# Minibinder swaps against an Xcc1710-like domain

The target is an Xcc1710-like domain-containing protein from Burkholderiaceae.

Target sequence: MKLHQESLQANNAVTAYGPDYVDINKERFTHSVVVQPTGPVQAWPVNSFTALQPEHFAALLDGTPEVVIFGSGQRLRFPHPRLTSALTSVRIGVETMDFQAACRTYNILMAEGRKVTAVLLIENETSA

Starting binder: GEYEELFIKTFEKNKIPLSFIGDPGVIPYFSKFTIKFQDLYKKAEKEGSEEAFKKVEEKLEKLFKETLRRIREFLRRRQ

Here is the predicted structure of the unmutated complex.
Amino acid sequence: MKLHQESLQANNAVTAYGPDYVDINKERFTHSVVVQPTGPVQAWPVNSFTALQPEHFAALLDGTPEVVIFGSGQRLRFPHPRLTSALTSVRIGVETMDFQAACRTYNILMAEGRKVTAVLLIENETSA
Amino acid sequence: GEYEELFIKTFEKNKIPLSFIGDPGVIPYFSKFTIKFQDLYKKAEKEGSEEAFKKVEEKLEKLFKETLRRIREFLRRRQ
């Protein structure tokens, strides 16, 4: 019976990253993503820090994470608490890190079997 | 913004590098800290007075030191 083998093989791992991309299981994404230990990598519809809205973080409730790691890009920038209220009101913390730290922290927590969600901001600075 | 500045200031005052947030062993402790800090900050923002923000800063200092105490206990027990 192979019905549960998907959960054992479906772990999402960051395998590379750079200034304008992140590779999840060797697949390259050049836009912001939401990454959970299982399930498909999702596009996050935000391409700049100043465009963040409450609904962008509220959407992360669906995964029922114990913690959210927010990678704010190449520079550490903290979202205003109003933006993350939907998560914190149900006691899900949002920890802000630069991109490299977020990727590393996500991988370690995921490997430990924790219910972590990484939301990784990739900004298209040249289009602005 | 002012939230970010106050957050960073708290770490600086206690001589804790911001990179410490990314330590996986301490994430649960900082998650609780962050939730409480955000609640305090939002309350002060509603009041909007300089006094309200000073009270947040004072409470935040106590909260951060307690968080560090719990982290030290956790790290010690993992040895």

Nothing here is measured; all structures and outcomes are computed predictions.

## F7S+I21L+F30I+Y41N

Where F7S+I21L+F30I+Y41N is made, predicted affinity falls far below the starting design's. The binder's Phe7 originally rests against target Phe78, while the other three positions only graze the target. The variant has no reliable pose, but losing that aromatic pairing to a small, polar serine is a plausible cost.

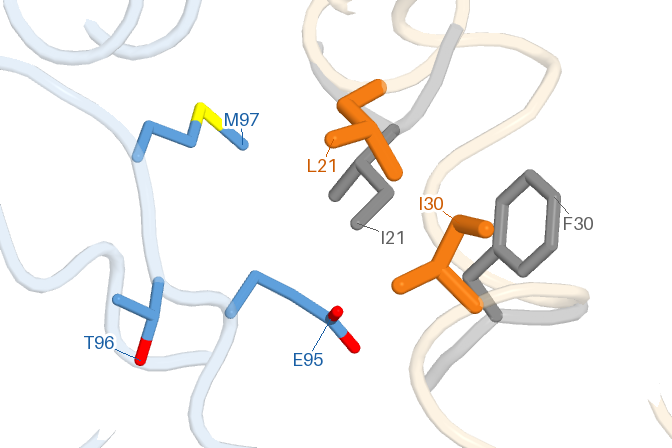
I21L and F30I near target Glu95 and Met97, with old side chains gray, new ones orange and target residues blue. The close-ups each come from a single predicted structure, whose polar contacts are dashed; only those that persist from model to model count as bonds in the text.

## I27V+F30W

On evaluation, I27V+F30W is predicted to bind far more weakly than the running best. Binder Ile27 normally nestles among target Val67, Glu95, Thr105 and Leu109. Valine may underfill that site, or tryptophan may crowd Glu95; without a dependable complex, the two cannot be separated.

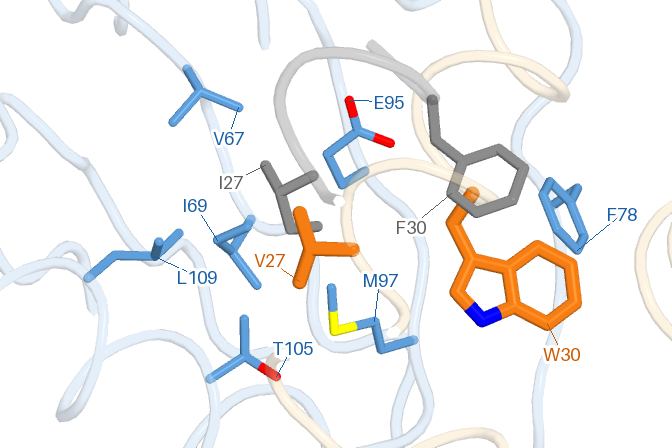
I27V and F30W beside target Val67, Glu95, Thr105 and Leu109.

## I8V+P24D+P28V+I35V

As for I8V+P24D+P28V+I35V, predicted binding ends up much worse, with no convincing placement. The binder's loop residue Pro24 lies against target Ile108 and Leu109, so aspartate probably brings charge to a greasy patch while loosening the loop.

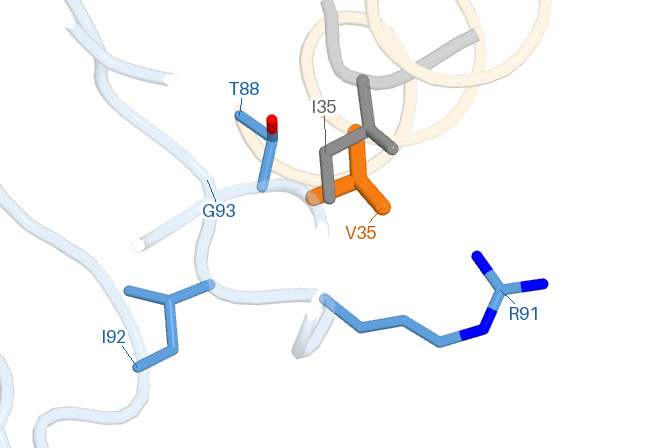
I35V beside target Thr88, Arg91, Ile92 and Gly93.

## E2R+I35V+Q38N+K42L

Basically, E2R+I35V+Q38N+K42L pushes predicted binding upward. Binder Leu42 gives up lysine's hydrogen bond to target Ser85 and lies against Pro81 and Arg82, whose ring and aliphatic stretch suit a nonpolar partner. Binder Asn38 keeps glutamine's contact with target Pro81 and hydrogen bond to Thr84.

The binder's Val35 retains target Thr88 and Arg91 but releases Ile92 and Gly93, and its Arg2 makes no lasting contact. Leucine is a tempting explanation, though no swap is isolated. All four carry forward as the running best.

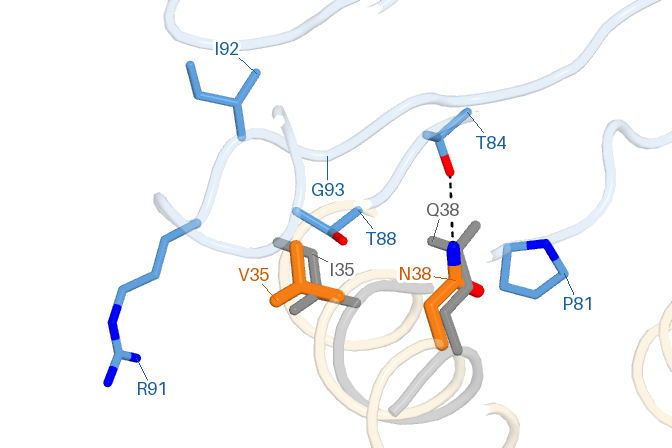
I35V and Q38N beside target Pro81, Thr84, Thr88 and Arg91.

## Y3N+L42D

Predicted binding by Y3N+L42D trails the running best by a wide margin. Binder Asn3 still meets target Pro81 and hydrogen-bonds to the Pro79 backbone, but loses tyrosine's contact with Phe78. Binder Asp42 lets go of target Pro81 and Arg82. The lost packing apparently outweighs both the new bond and an added contact between binder Asn38 and target Thr88.

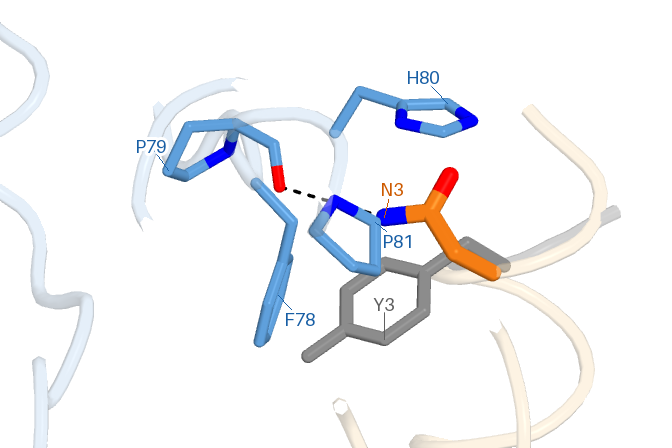
Y3N beside target Phe78, Pro79 and Pro81.

## E4R+S31D+V35L+D39L

Where E4R+S31D+V35L+D39L is made, modelled affinity drops sharply and no trustworthy pose emerges. Binder Ser31 ordinarily hydrogen-bonds to the target's Gly93 backbone and, through its own backbone, to Glu95. Aspartate so near that glutamate could be repelled.

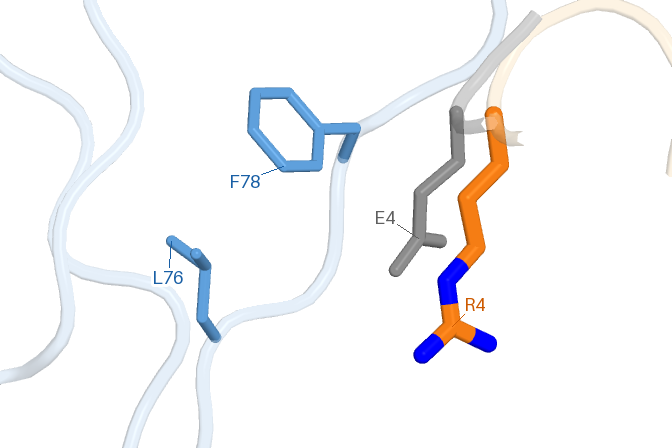
E4R laid onto the earlier design's pose, near target Leu76 and Phe78.

## Y3L+E4R+G22T+V35L

Once evaluated, Y3L+E4R+G22T+V35L shows much weaker computed binding than the running best. Binder Leu3 loses target Phe78 and Pro81, while Arg4 brings its positive charge close to target Arg75. Binder Thr22 merely brushes target Arg104 and Thr105, without glycine's backbone hydrogen bond, and Leu35 trades target Arg91 for Gly93.

Elsewhere, binder Ser31 and Asn38 lose their bonds to target Gly93 and Thr84. New contacts from binder Ser31 and Tyr41 to target Glu95 and His80 seem insufficient to compensate.

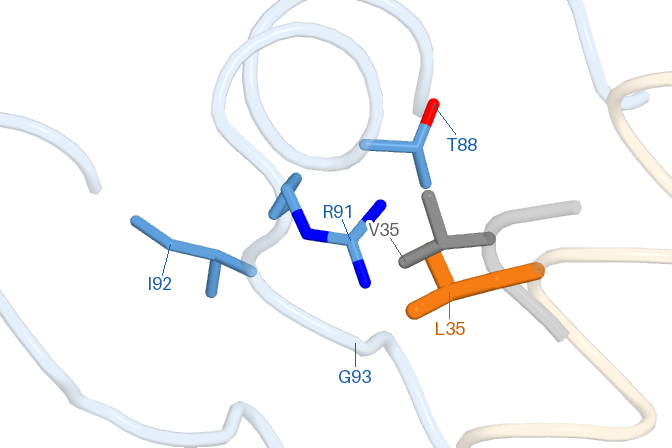
V35L beside target Thr88, Arg91 and Gly93.

## E4Y+N38F+Y41K+L42F

As for E4Y+N38F+Y41K+L42F, the binder is expected to bind far worse. Its Asn38, Tyr41 and Leu42 all surround target Pro81 in the running best. Two phenylalanines may overcrowd that spot, and Phe38 cannot supply asparagine's side-chain hydrogen bond, though the pose is too uncertain to confirm a cause.

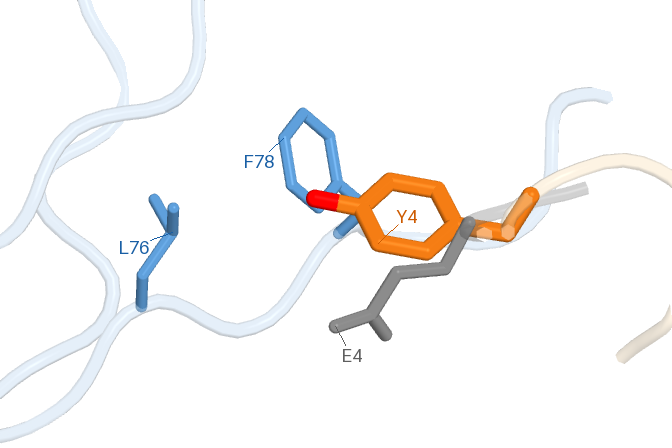
E4Y laid onto the earlier design's pose, near target Leu76 and Phe78.

## F7A+S31T+V35L+L42R

Basically, F7A+S31T+V35L+L42R drives predicted binding steeply downward, leaving the docking unresolved. Alanine removes a ring that meets target Phe78, and arginine would put positive charge beside target Arg82. Either could hurt, as could extra bulk at binder positions 31 and 35.

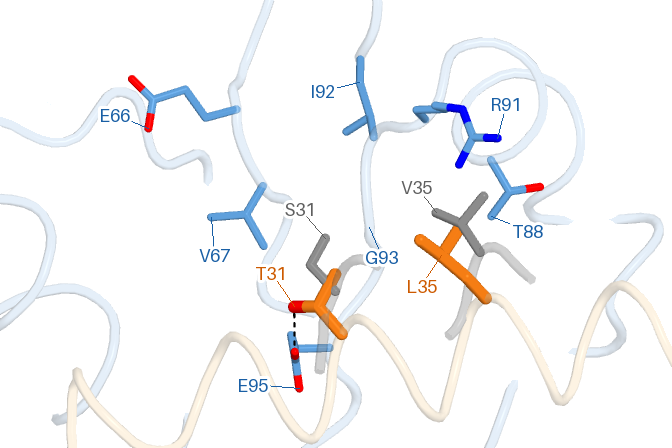
S31T and V35L near target Thr88, Arg91, Gly93 and Glu95.

## Y3H+G22D+T34K+E45K

Computed binding by Y3H+G22D+T34K+E45K lags far behind the running best, with no credible complex. Lysine near target Glu95 might look attractive, but it replaces binder Thr34, which already hydrogen-bonds there. E45K also removes the partner of target His80, so several disruptions may add up.

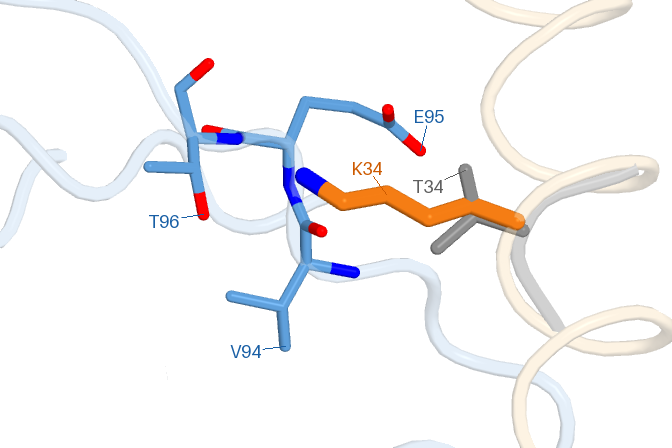
T34K laid onto the earlier design's pose, near target Val94, Glu95 and Thr96.

## Y3F+S31Y+T34N+L42W

Where Y3F+S31Y+T34N+L42W is made, predicted affinity plunges. Binder Ser31 and Thr34 normally sit close to target Gly93 and Glu95, probably leaving little room for tyrosine. The variant cannot be placed reliably, so crowding remains an inference.

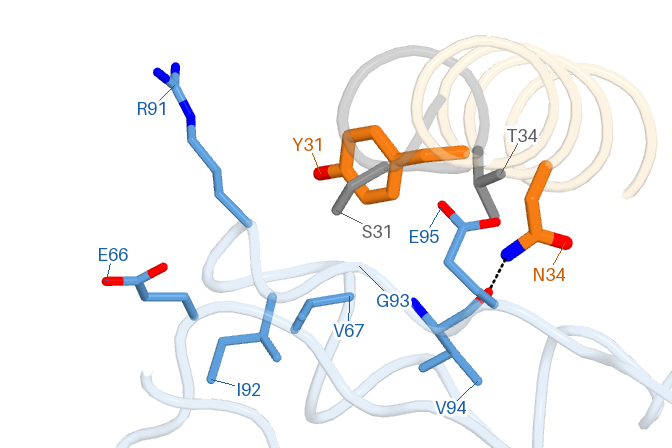
S31Y and T34N near target Gly93, Val94 and Glu95.

## F7V+S31K+L42D+E45W

When evaluated, F7V+S31K+L42D+E45W is predicted to bind far more weakly than the running best. The swaps disturb partners of target Phe78, Gly93, Pro81 and His80 simultaneously, and no settled pose shows which loss matters most.

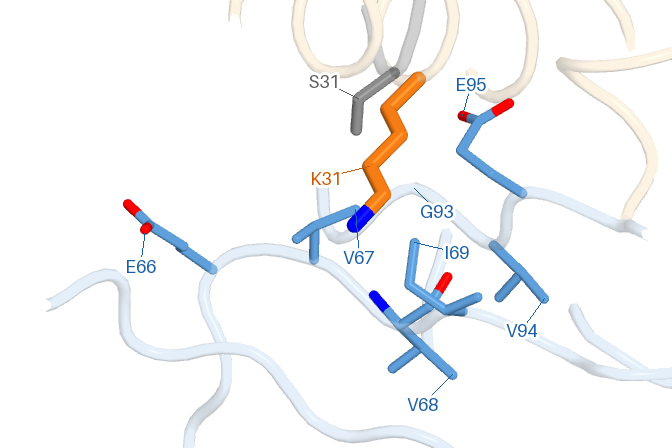
S31K laid onto the earlier design's pose, near target Glu66, Gly93 and Glu95.

## G22A+P28T

As for G22A+P28T, the binder ends up with better predicted binding. Its Ala22 keeps the backbone hydrogen bond to target Thr105 and adds a methyl against Met97. Its Thr28 hydrogen-bonds to target Arg114, which proline only skims. Binder Ile27 also shifts from target Val67 to Ile69. Either small addition could explain the gain, and both join the running best.

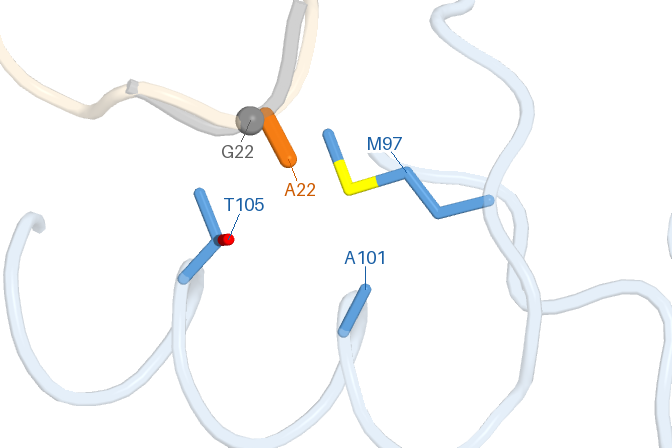
G22A beside target Met97, Ala101 and Thr105.

## F30H+L42A

Basically, F30H+L42A pushes modelled binding far downward. Binder His30 gains packing and a hydrogen bond with target Glu95, but Ala42 no longer reaches target Pro81 or Arg82. Binder Ala22 also loses target Met97 and its bond to Thr105. New contacts, including binder Ile21 with target Met97, suggest a shifted interface that fails to repay those losses.

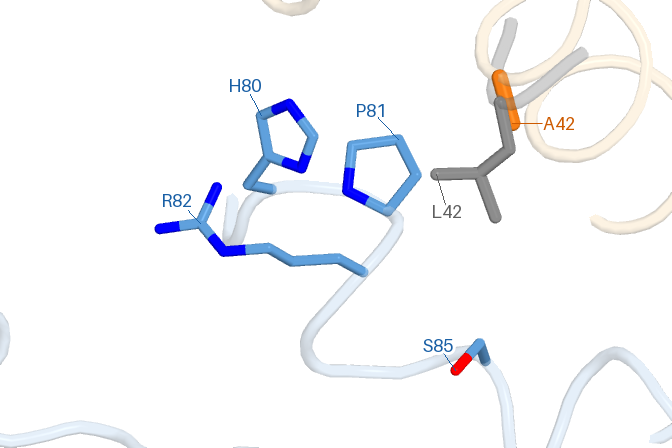
L42A near target Pro81, Arg82 and Ser85.

## F30R+V35T+Y41L+L42I

Expected binding by F30R+V35T+Y41L+L42I falls far short of the running best. Threonine adds polarity where valine meets target Thr88 and Arg91, and two partners of target Pro81 change shape. Binder Arg30 could in principle pair with target Glu95, but no reliable structure supports that or explains the drop.

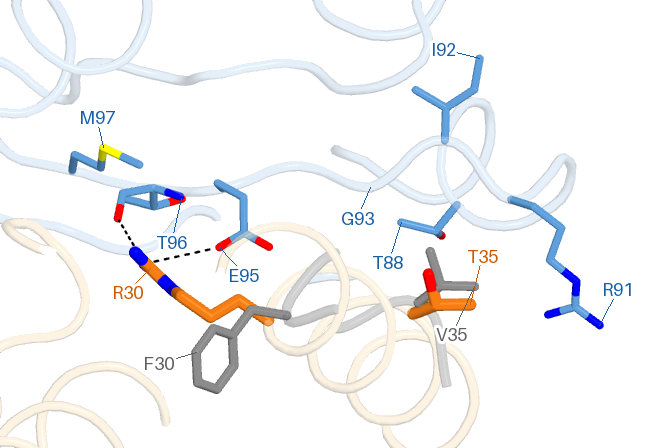
V35T and F30R near target Thr88, Arg91 and Glu95.

## Y3I+L42W

Where Y3I+L42W is made, computed affinity falls heavily. Binder Ile3 loses target Phe78 and Pro81, and Trp42 holds only target Arg82, so Pro81 loses two partners. The hydrogen bonds from binder Ala22 and Glu45 disappear too. Binder Pro24 picks up target Glu112 and Arg114, apparently too little in return.

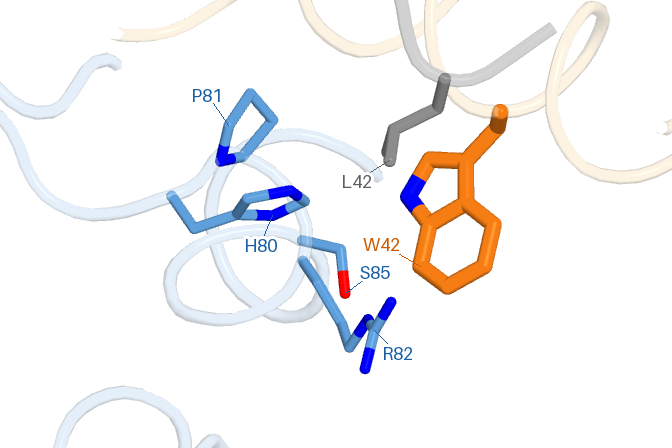
L42W beside target His80, Pro81 and Arg82.

## V26L+V56L+E61D+K65R

On evaluation, V26L+V56L+E61D+K65R is predicted to bind more strongly than the running best, and all four swaps are kept. Binder position 26 lies in helix 3 and the others in helix 4, none in steady contact with the target before or after. Binder Ile27 regains target Val67, while Asn38 loses its bond to target Thr84. These contacts do not clearly explain the gain; better internal packing is one possibility.

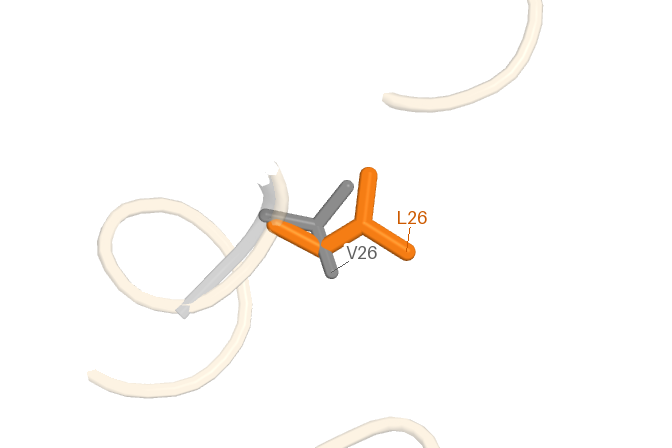
V26L, with no target residue close enough to be drawn.

## The resulting design

The overall best combines E2R+I35V+Q38N+K42L, G22A+P28T and V26L+V56L+E61D+K65R, and is predicted to bind far better than the start.

Final binder: GRYEELFIKTFEKNKIPLSFIADPGLITYFSKFTVKFNDLYLKAEKEGSEEAFKKLEEKLDKLFRETLRRIREFLRRRQ

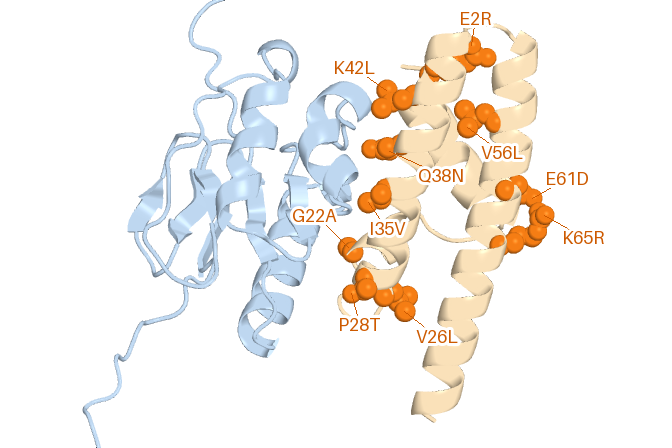
The final complex, with the target pale blue, the binder pale orange and side chains that differ from the start as orange spheres.

## What this target wants

The predictions favor aromatic Tyr3 and Phe7 on the binder against target Phe78, and a medium-sized nonpolar Leu42 against target Pro81 and Arg82. Binder Asn38 and Tyr41 help cover that proline, while Glu45 hydrogen-bonds to target His80.

Elsewhere, they favor hydrophobic binder residues: Ile27 among target Val67, Ile69 and Leu109, and Pro24 against target Ile108. Compact binder side chains complete the fit, with Ala22 at target Met97, Val35 at target Thr88 and Arg91, and Thr28, Ser31 and Thr34 hydrogen-bonding to target Arg114, Gly93 and Glu95 respectively.

The predictions disfavor variants that strip the rings from binder positions 3 or 7, put bulk or charge at 22 or 31, or replace Leu42. Because swaps always come in groups, each single-position preference is an inference.